The target is a histidine kinase dimerization/phospho-acceptor domain-containing protein from unclassified Nocardioides.

Target sequence: MVPAAAGSSDTTQTKILDLAAGLNHHLRTPLTILVAHSELLTTHAETLPTGQRATVHALDQAVQHLNDAVGRVCDLLREVQVRAHH

Starting minibinder sequence: SASAAGFPNASEARLTLEFSNPSALEYYEAALLLARELSERTGVEIEVELVEEGEEPRVIFTFRAPVPPGLPGISLEVNARSGEELARERRQ

Here is the predicted structure of the unmutated complex.
Amino acid sequence: MVPAAAGSSDTTQTKILDLAAGLNHHLRTPLTILVAHSELLTTHAETLPTGQRATVHALDQAVQHLNDAVGRVCDLLREVQVRAHH
Amino acid sequence: SASAAGFPNASEARLTLEFSNPSALEYYEAALLLARELSERTGVEIEVELVEEGEEPRVIFTFRAPVPPGLPGISLEVNARSGEELARERRQ
């Protein structure tokens, strides 16, 4: 049986890896859907009054900014998972 | 010195993970360690909160992106069960 100190570290690392495996999927899918809906709304912005068109474009910029930030996190999670297999 | 500025200029993605077993505290510890490493390597501010009230304990990740001047902040909320794929939070 492995000493208690090693066992504690292994259990926590297992949960870290479980979280990393799940976070990428749980975040990337709704971000992709959000980006897609924002693009669709932006495509139809010409049918809106001028003030609403400006709001739609500002929303799309905010969505892209959030997607970039969280996407960097997701890309790192994916890279770590890939390298852990080798 | 902007140590407690409040809410005005940040976008957030909040991911809530519900646990079906009583080991949520151990996942909270792991989440803190993971969030710290991710934040250090990406520069994205990540907060982790444990909520034990209600039917099942939850761990909440909040990813904050500073908002450039002139853009509004937005919030994205996602709910998922630990150990399951995201299933029901696709739309409105």

All structures and binding outcomes here are computational estimates, and none has been measured.

## Trial 1: position 90

For this binder, R to L at position 90 is predicted to be binding-neutral. Neither arginine nor leucine makes a lasting contact with the target from this loop, which may explain why the charge is dispensable. The starting design remains the baseline, the best design so far.

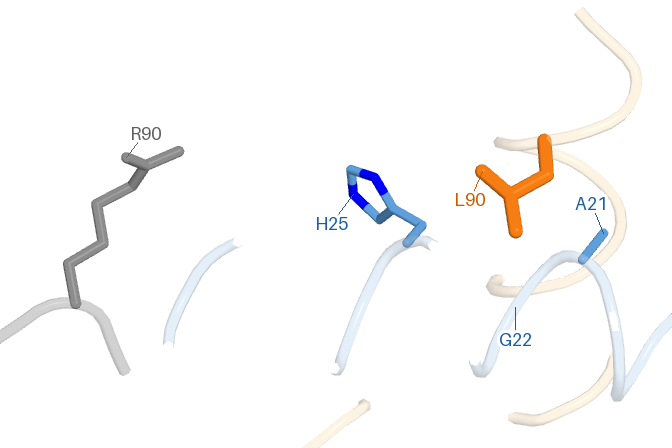
R to L at position 90 near target A21, G22 and H25 (blue), with the old side chain (gray) overlaid on the pose of the new one (orange). Dashes in these pictures mark polar contacts in a single prediction; the text goes by what most predictions agree on, which may be fewer bonds.

## Trial 2: position 29

Compared with the baseline, the binder carrying E to S at position 29 shows essentially no change in predicted affinity. This site in helix 1 does not engage the target with either side chain, and the mutation is not kept.

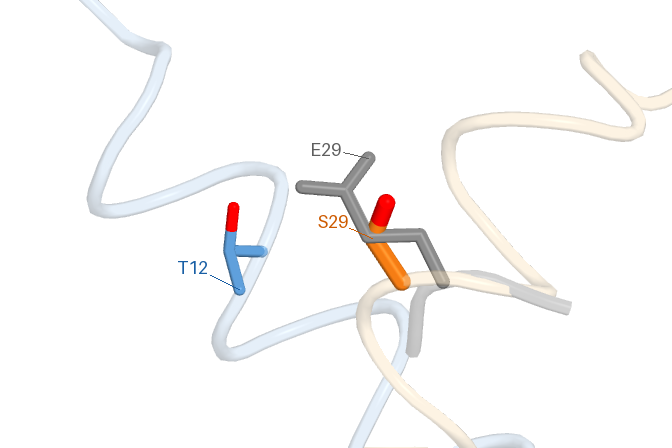
E to S at position 29, with target T12.

## Trial 3: position 74

For I to W at position 74, the computed call is far worse. Isoleucine in strand 4 rests against target A62, V63 and L66, whereas tryptophan trades A62 for target L34, and binder P68 loses target H65. The large, rigid ring probably fits this nonpolar surface poorly. The baseline keeps I74.

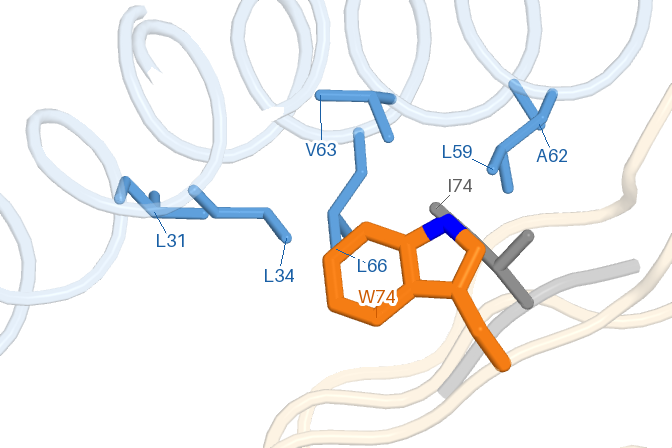
I to W at position 74, with target L34, A62, V63 and L66.

## Trial 4: position 34

Per the model, binding after L to N at position 34 moves sharply downward. The leucine, in helix 1, sits among target I16, L19, A20 and L77; with asparagine, the binder cannot be placed reliably on the target. A polar amide is probably costly to bury in this hydrophobic patch, and the mutation is discarded.

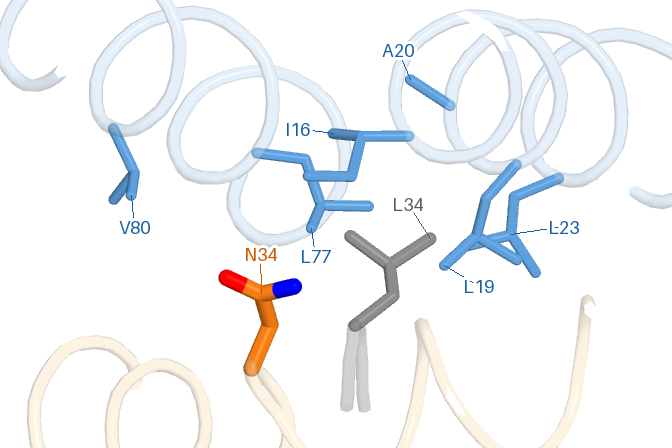
L to N at position 34, with target I16, L19, A20 and L77.

## Trial 5: position 74

In this binder, I to R at position 74 is expected to be neutral for binding. The isoleucine contacts with target A62, V63 and L66 disappear, and arginine forms no stable replacement, although binder L15 picks up target L66. Unlike tryptophan, flexible arginine may be able to turn out of the way. The baseline stands.

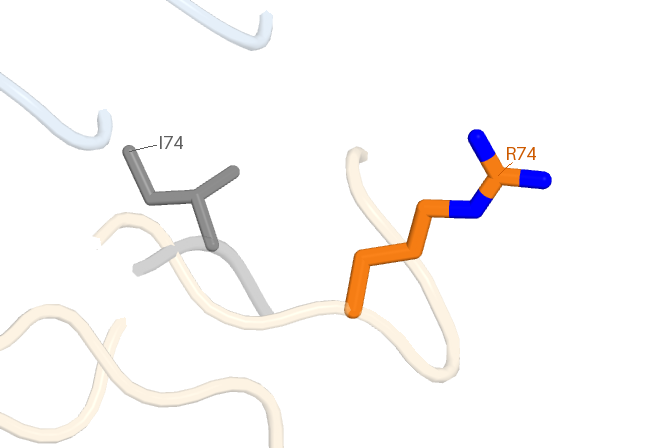
I to R at position 74, with the old binder overlaid on the new pose.

## Trial 6: position 74

Relative to the baseline, the binder with I to V at position 74 shows about the same modelled affinity. The shorter valine retains target A62 and V63 but no longer reaches L66. Taken together, the variants suggest that avoiding rigid bulk matters more here than preserving each contact. Isoleucine stays.

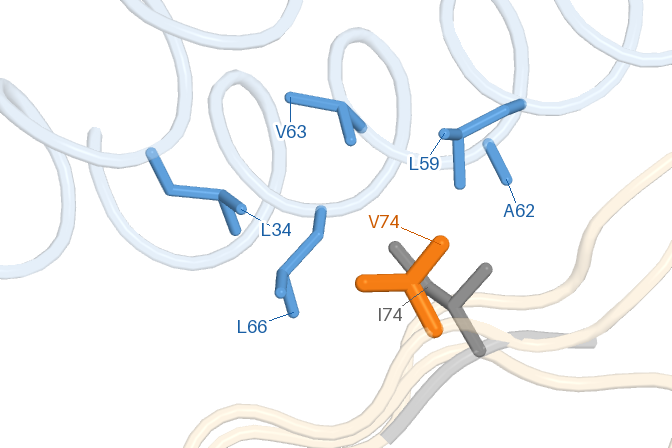
I to V at position 74, with target A62, V63 and L66.

## Trial 7: position 63

The prediction for F to H at position 63 is far worse. Phenylalanine in strand 3 lies against target L27 and V73, while histidine only grazes target L66 and A69, and the binder shifts on the target. The smaller, more polar ring likely cannot anchor the strand between these aliphatic side chains. F63 is retained.

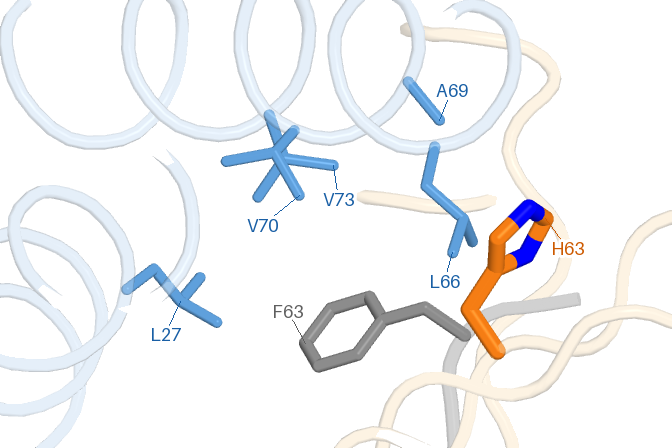
F to H at position 63, with target L27, L66, A69 and V73.

## Trial 8: position 80

Modelled binding after A to I at position 80 moves neither up nor down. Both residues touch target H26 from strand 4, so the added bulk finds no new partner. Binder F19 gains target L23, among other small rearrangements, without evident benefit. The baseline is unchanged.

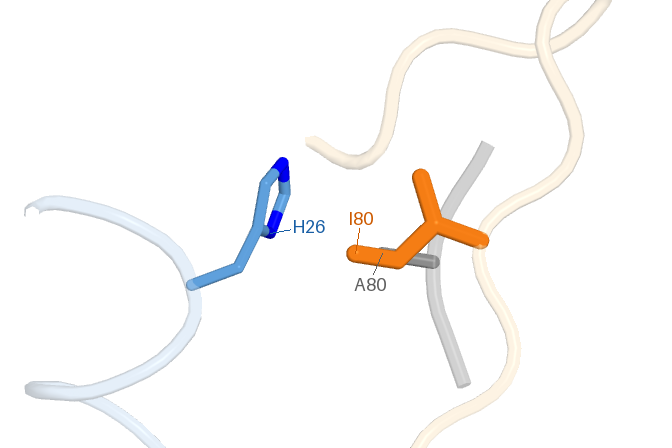
A to I at position 80, with target H26.

## Trial 9: position 71

For this binder, L to N at position 71 is predicted to help binding. The loop residue moves from target Q61 to target A58. Elsewhere, binder L17 gains target L23, H26 and L27, while binder L15 loses target H26 and binder E26 loses its salt bridge to target K15.

Asparagine may suit the loop better, but the contacts do not settle the cause, since similar L17 gains accompany neutral mutations. This design becomes the baseline.

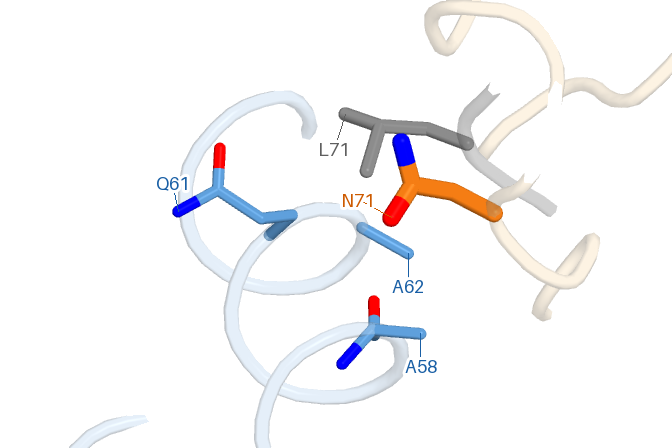
L to N at position 71, with target A58, Q61 and A62.

## Trial 10: position 61

Against the new baseline, the binder carrying F to I at position 61 shows a loss of predicted affinity. Phenylalanine in strand 3 spans target L19 and L23, whereas isoleucine reaches only L23. Binder L17 also loses target L27, and binder F19 loses target G22 and L23. Thinner hydrophobic packing plausibly outweighs the restored salt bridge to target K15, and the mutation is dropped.

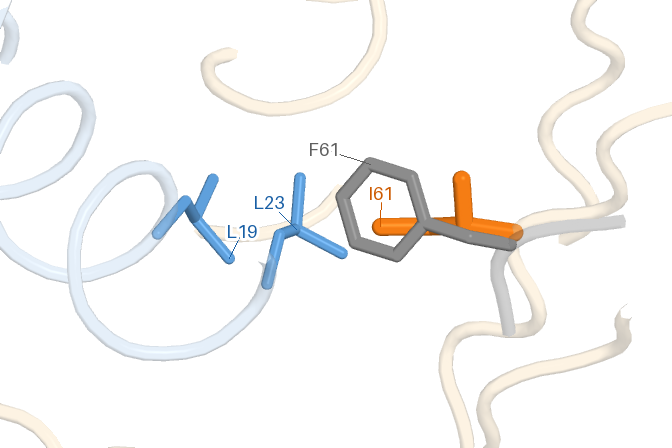
F to I at position 61, with target L19 and L23.

## Trial 11: position 17

For L to Y at position 17, the computed call is better. Both side chains meet target L23, H26 and L27 from strand 1, but the broad aromatic ring may cover them more fully. Binder L15 gains target L31 and V70, while binder F19 moves from target G22, L23 and H26 to target L19. Y17 joins N71 in the baseline.

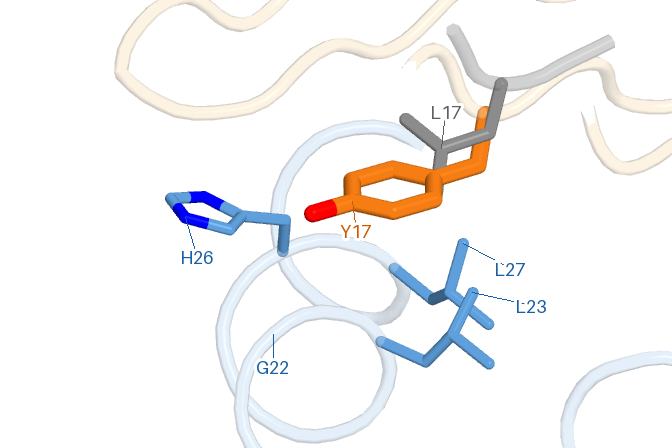
L to Y at position 17, with target G22, L23, H26 and L27.

## Trial 12: position 63

Per the model, binding after F to W at position 63 falls steeply. Tryptophan touches the same target residues as phenylalanine: L23, L27 and V73. Farther away, binder P72, I74 and L76 lose target A54, A58 and A62, respectively, as other contacts form, suggesting that the larger ring alters how the binder sits. With the histidine result, this points to a site sensitive to both size and polarity. F63 stays.

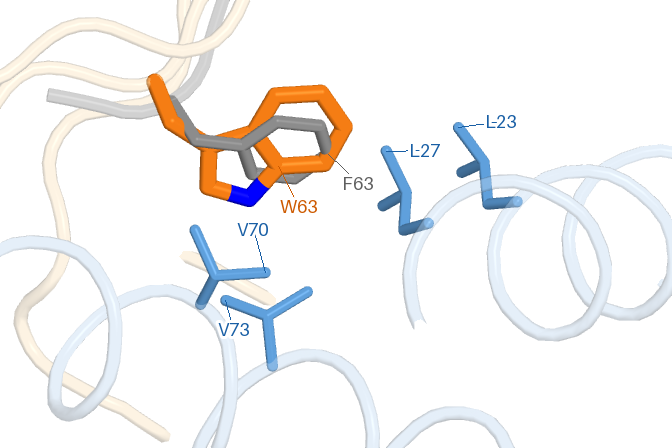
F to W at position 63, with target L23, L27, V70 and V73.

## Trial 13: position 89

In this binder, E to Y at position 89 is computed to be binding-neutral. Glutamate in this loop has no consistent partner, while tyrosine reaches target L59. That contact may be too peripheral to matter, and the mutation is not carried forward.

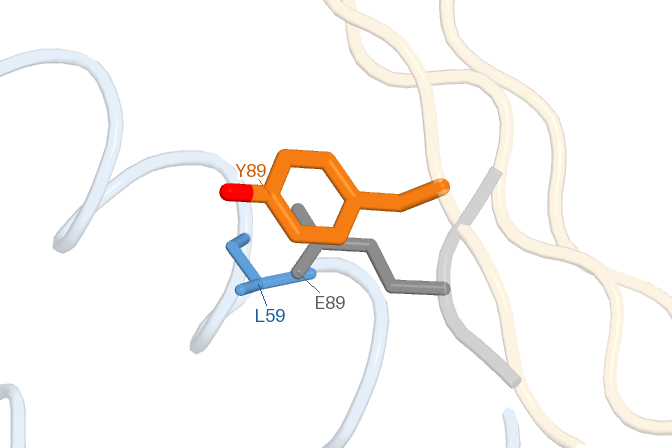
E to Y at position 89, with target L59.

## Trial 14: position 86

Compared with the baseline, the binder with L to W at position 86 shows no appreciable change in expected affinity. Neither loop residue settles against the target, so the larger hydrophobic surface apparently goes unused. The baseline keeps leucine.

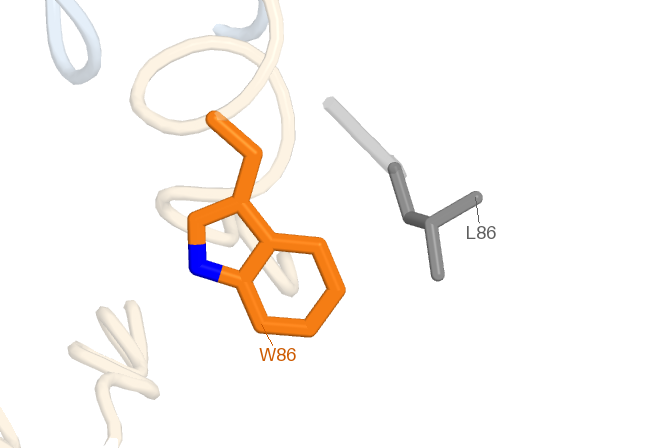
L to W at position 86, with the old binder overlaid on the new pose.

## Trial 15: position 78

The prediction for V to F at position 78 is worse. Valine in strand 4 contacts target L66, whereas phenylalanine lies against target P30. Despite some gains elsewhere, binder L15 loses target L31 and binder P72 loses target A54 and T55. The ring may be too large for the space valine occupies, and the mutation is rejected.

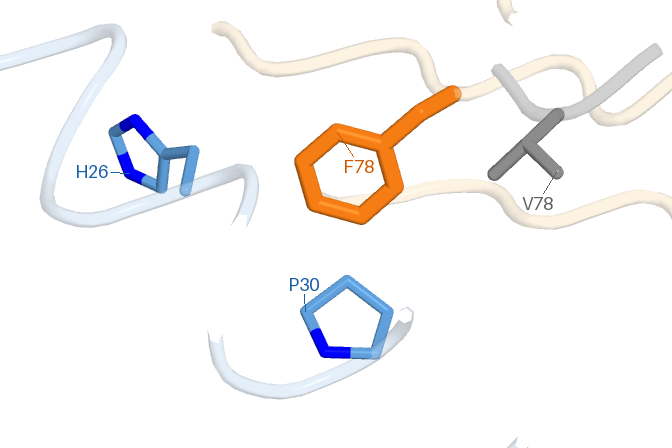
V to F at position 78, with target H26 and P30 and the old binder overlaid on the new pose.

## Trial 16: position 83

Modelled binding after G to Q at position 83 stays about level. Glycine in this loop only brushes target H26, while glutamine rests against it and forms a backbone hydrogen bond with it. Binder V67 also gains target H65. The contacts do not explain why these additions bring no benefit, and the baseline stands.

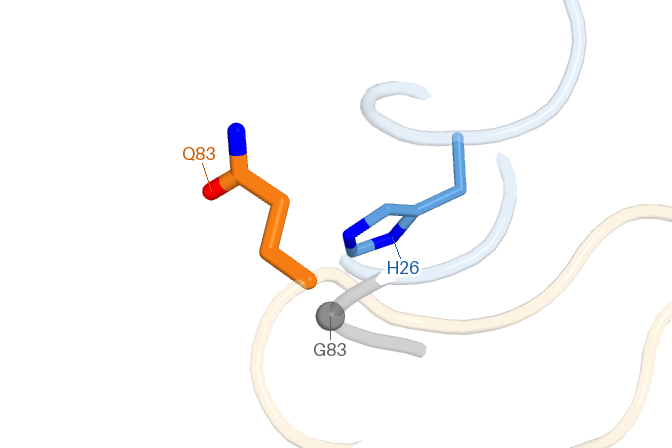
G to Q at position 83, with target H26.

## Final design

The best design carries L to N at position 71 and L to Y at position 17. It is predicted to bind far better than the starting design, with a confidently modelled interface.

Final sequence: SASAAGFPNASEARLTYEFSNPSALEYYEAALLLARELSERTGVEIEVELVEEGEEPRVIFTFRAPVPPGNPGISLEVNARSGEELARERRQ

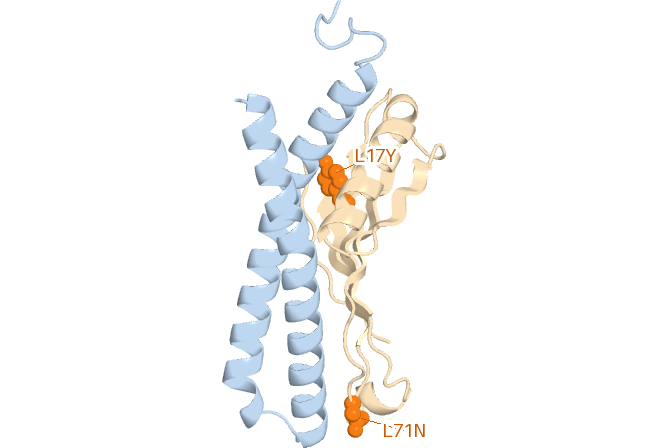
The final complex, with the target in pale blue, the binder in pale orange and the mutated side chains as orange spheres.

## What the predictions favor

The predictions favor a binder that covers the hydrophobic face of the target helices with well-fitted nonpolar side chains. Binder L34 meets target I16, L19 and A20; binder F61 meets target L19 and L23; and binder F63 meets target L23, L27 and V73. These positions appear to carry the interface, and the changes to avoid are polar asparagine at 34, smaller isoleucine at 61, and either histidine or tryptophan at 63.

Tyrosine is preferred to leucine at binder position 17, over target L23, H26 and L27, and asparagine is preferred to leucine at loop position 71. In strand 4, position 74 tolerates valine or arginine and position 80 tolerates isoleucine, but the aromatic rings tried at 74 and 78 lower predicted binding. The mutations at binder positions 29, 83, 86, 89 and 90 make little difference, even where they add contacts, so the predictions favor a close fit in the hydrophobic center over extra contacts at its edge.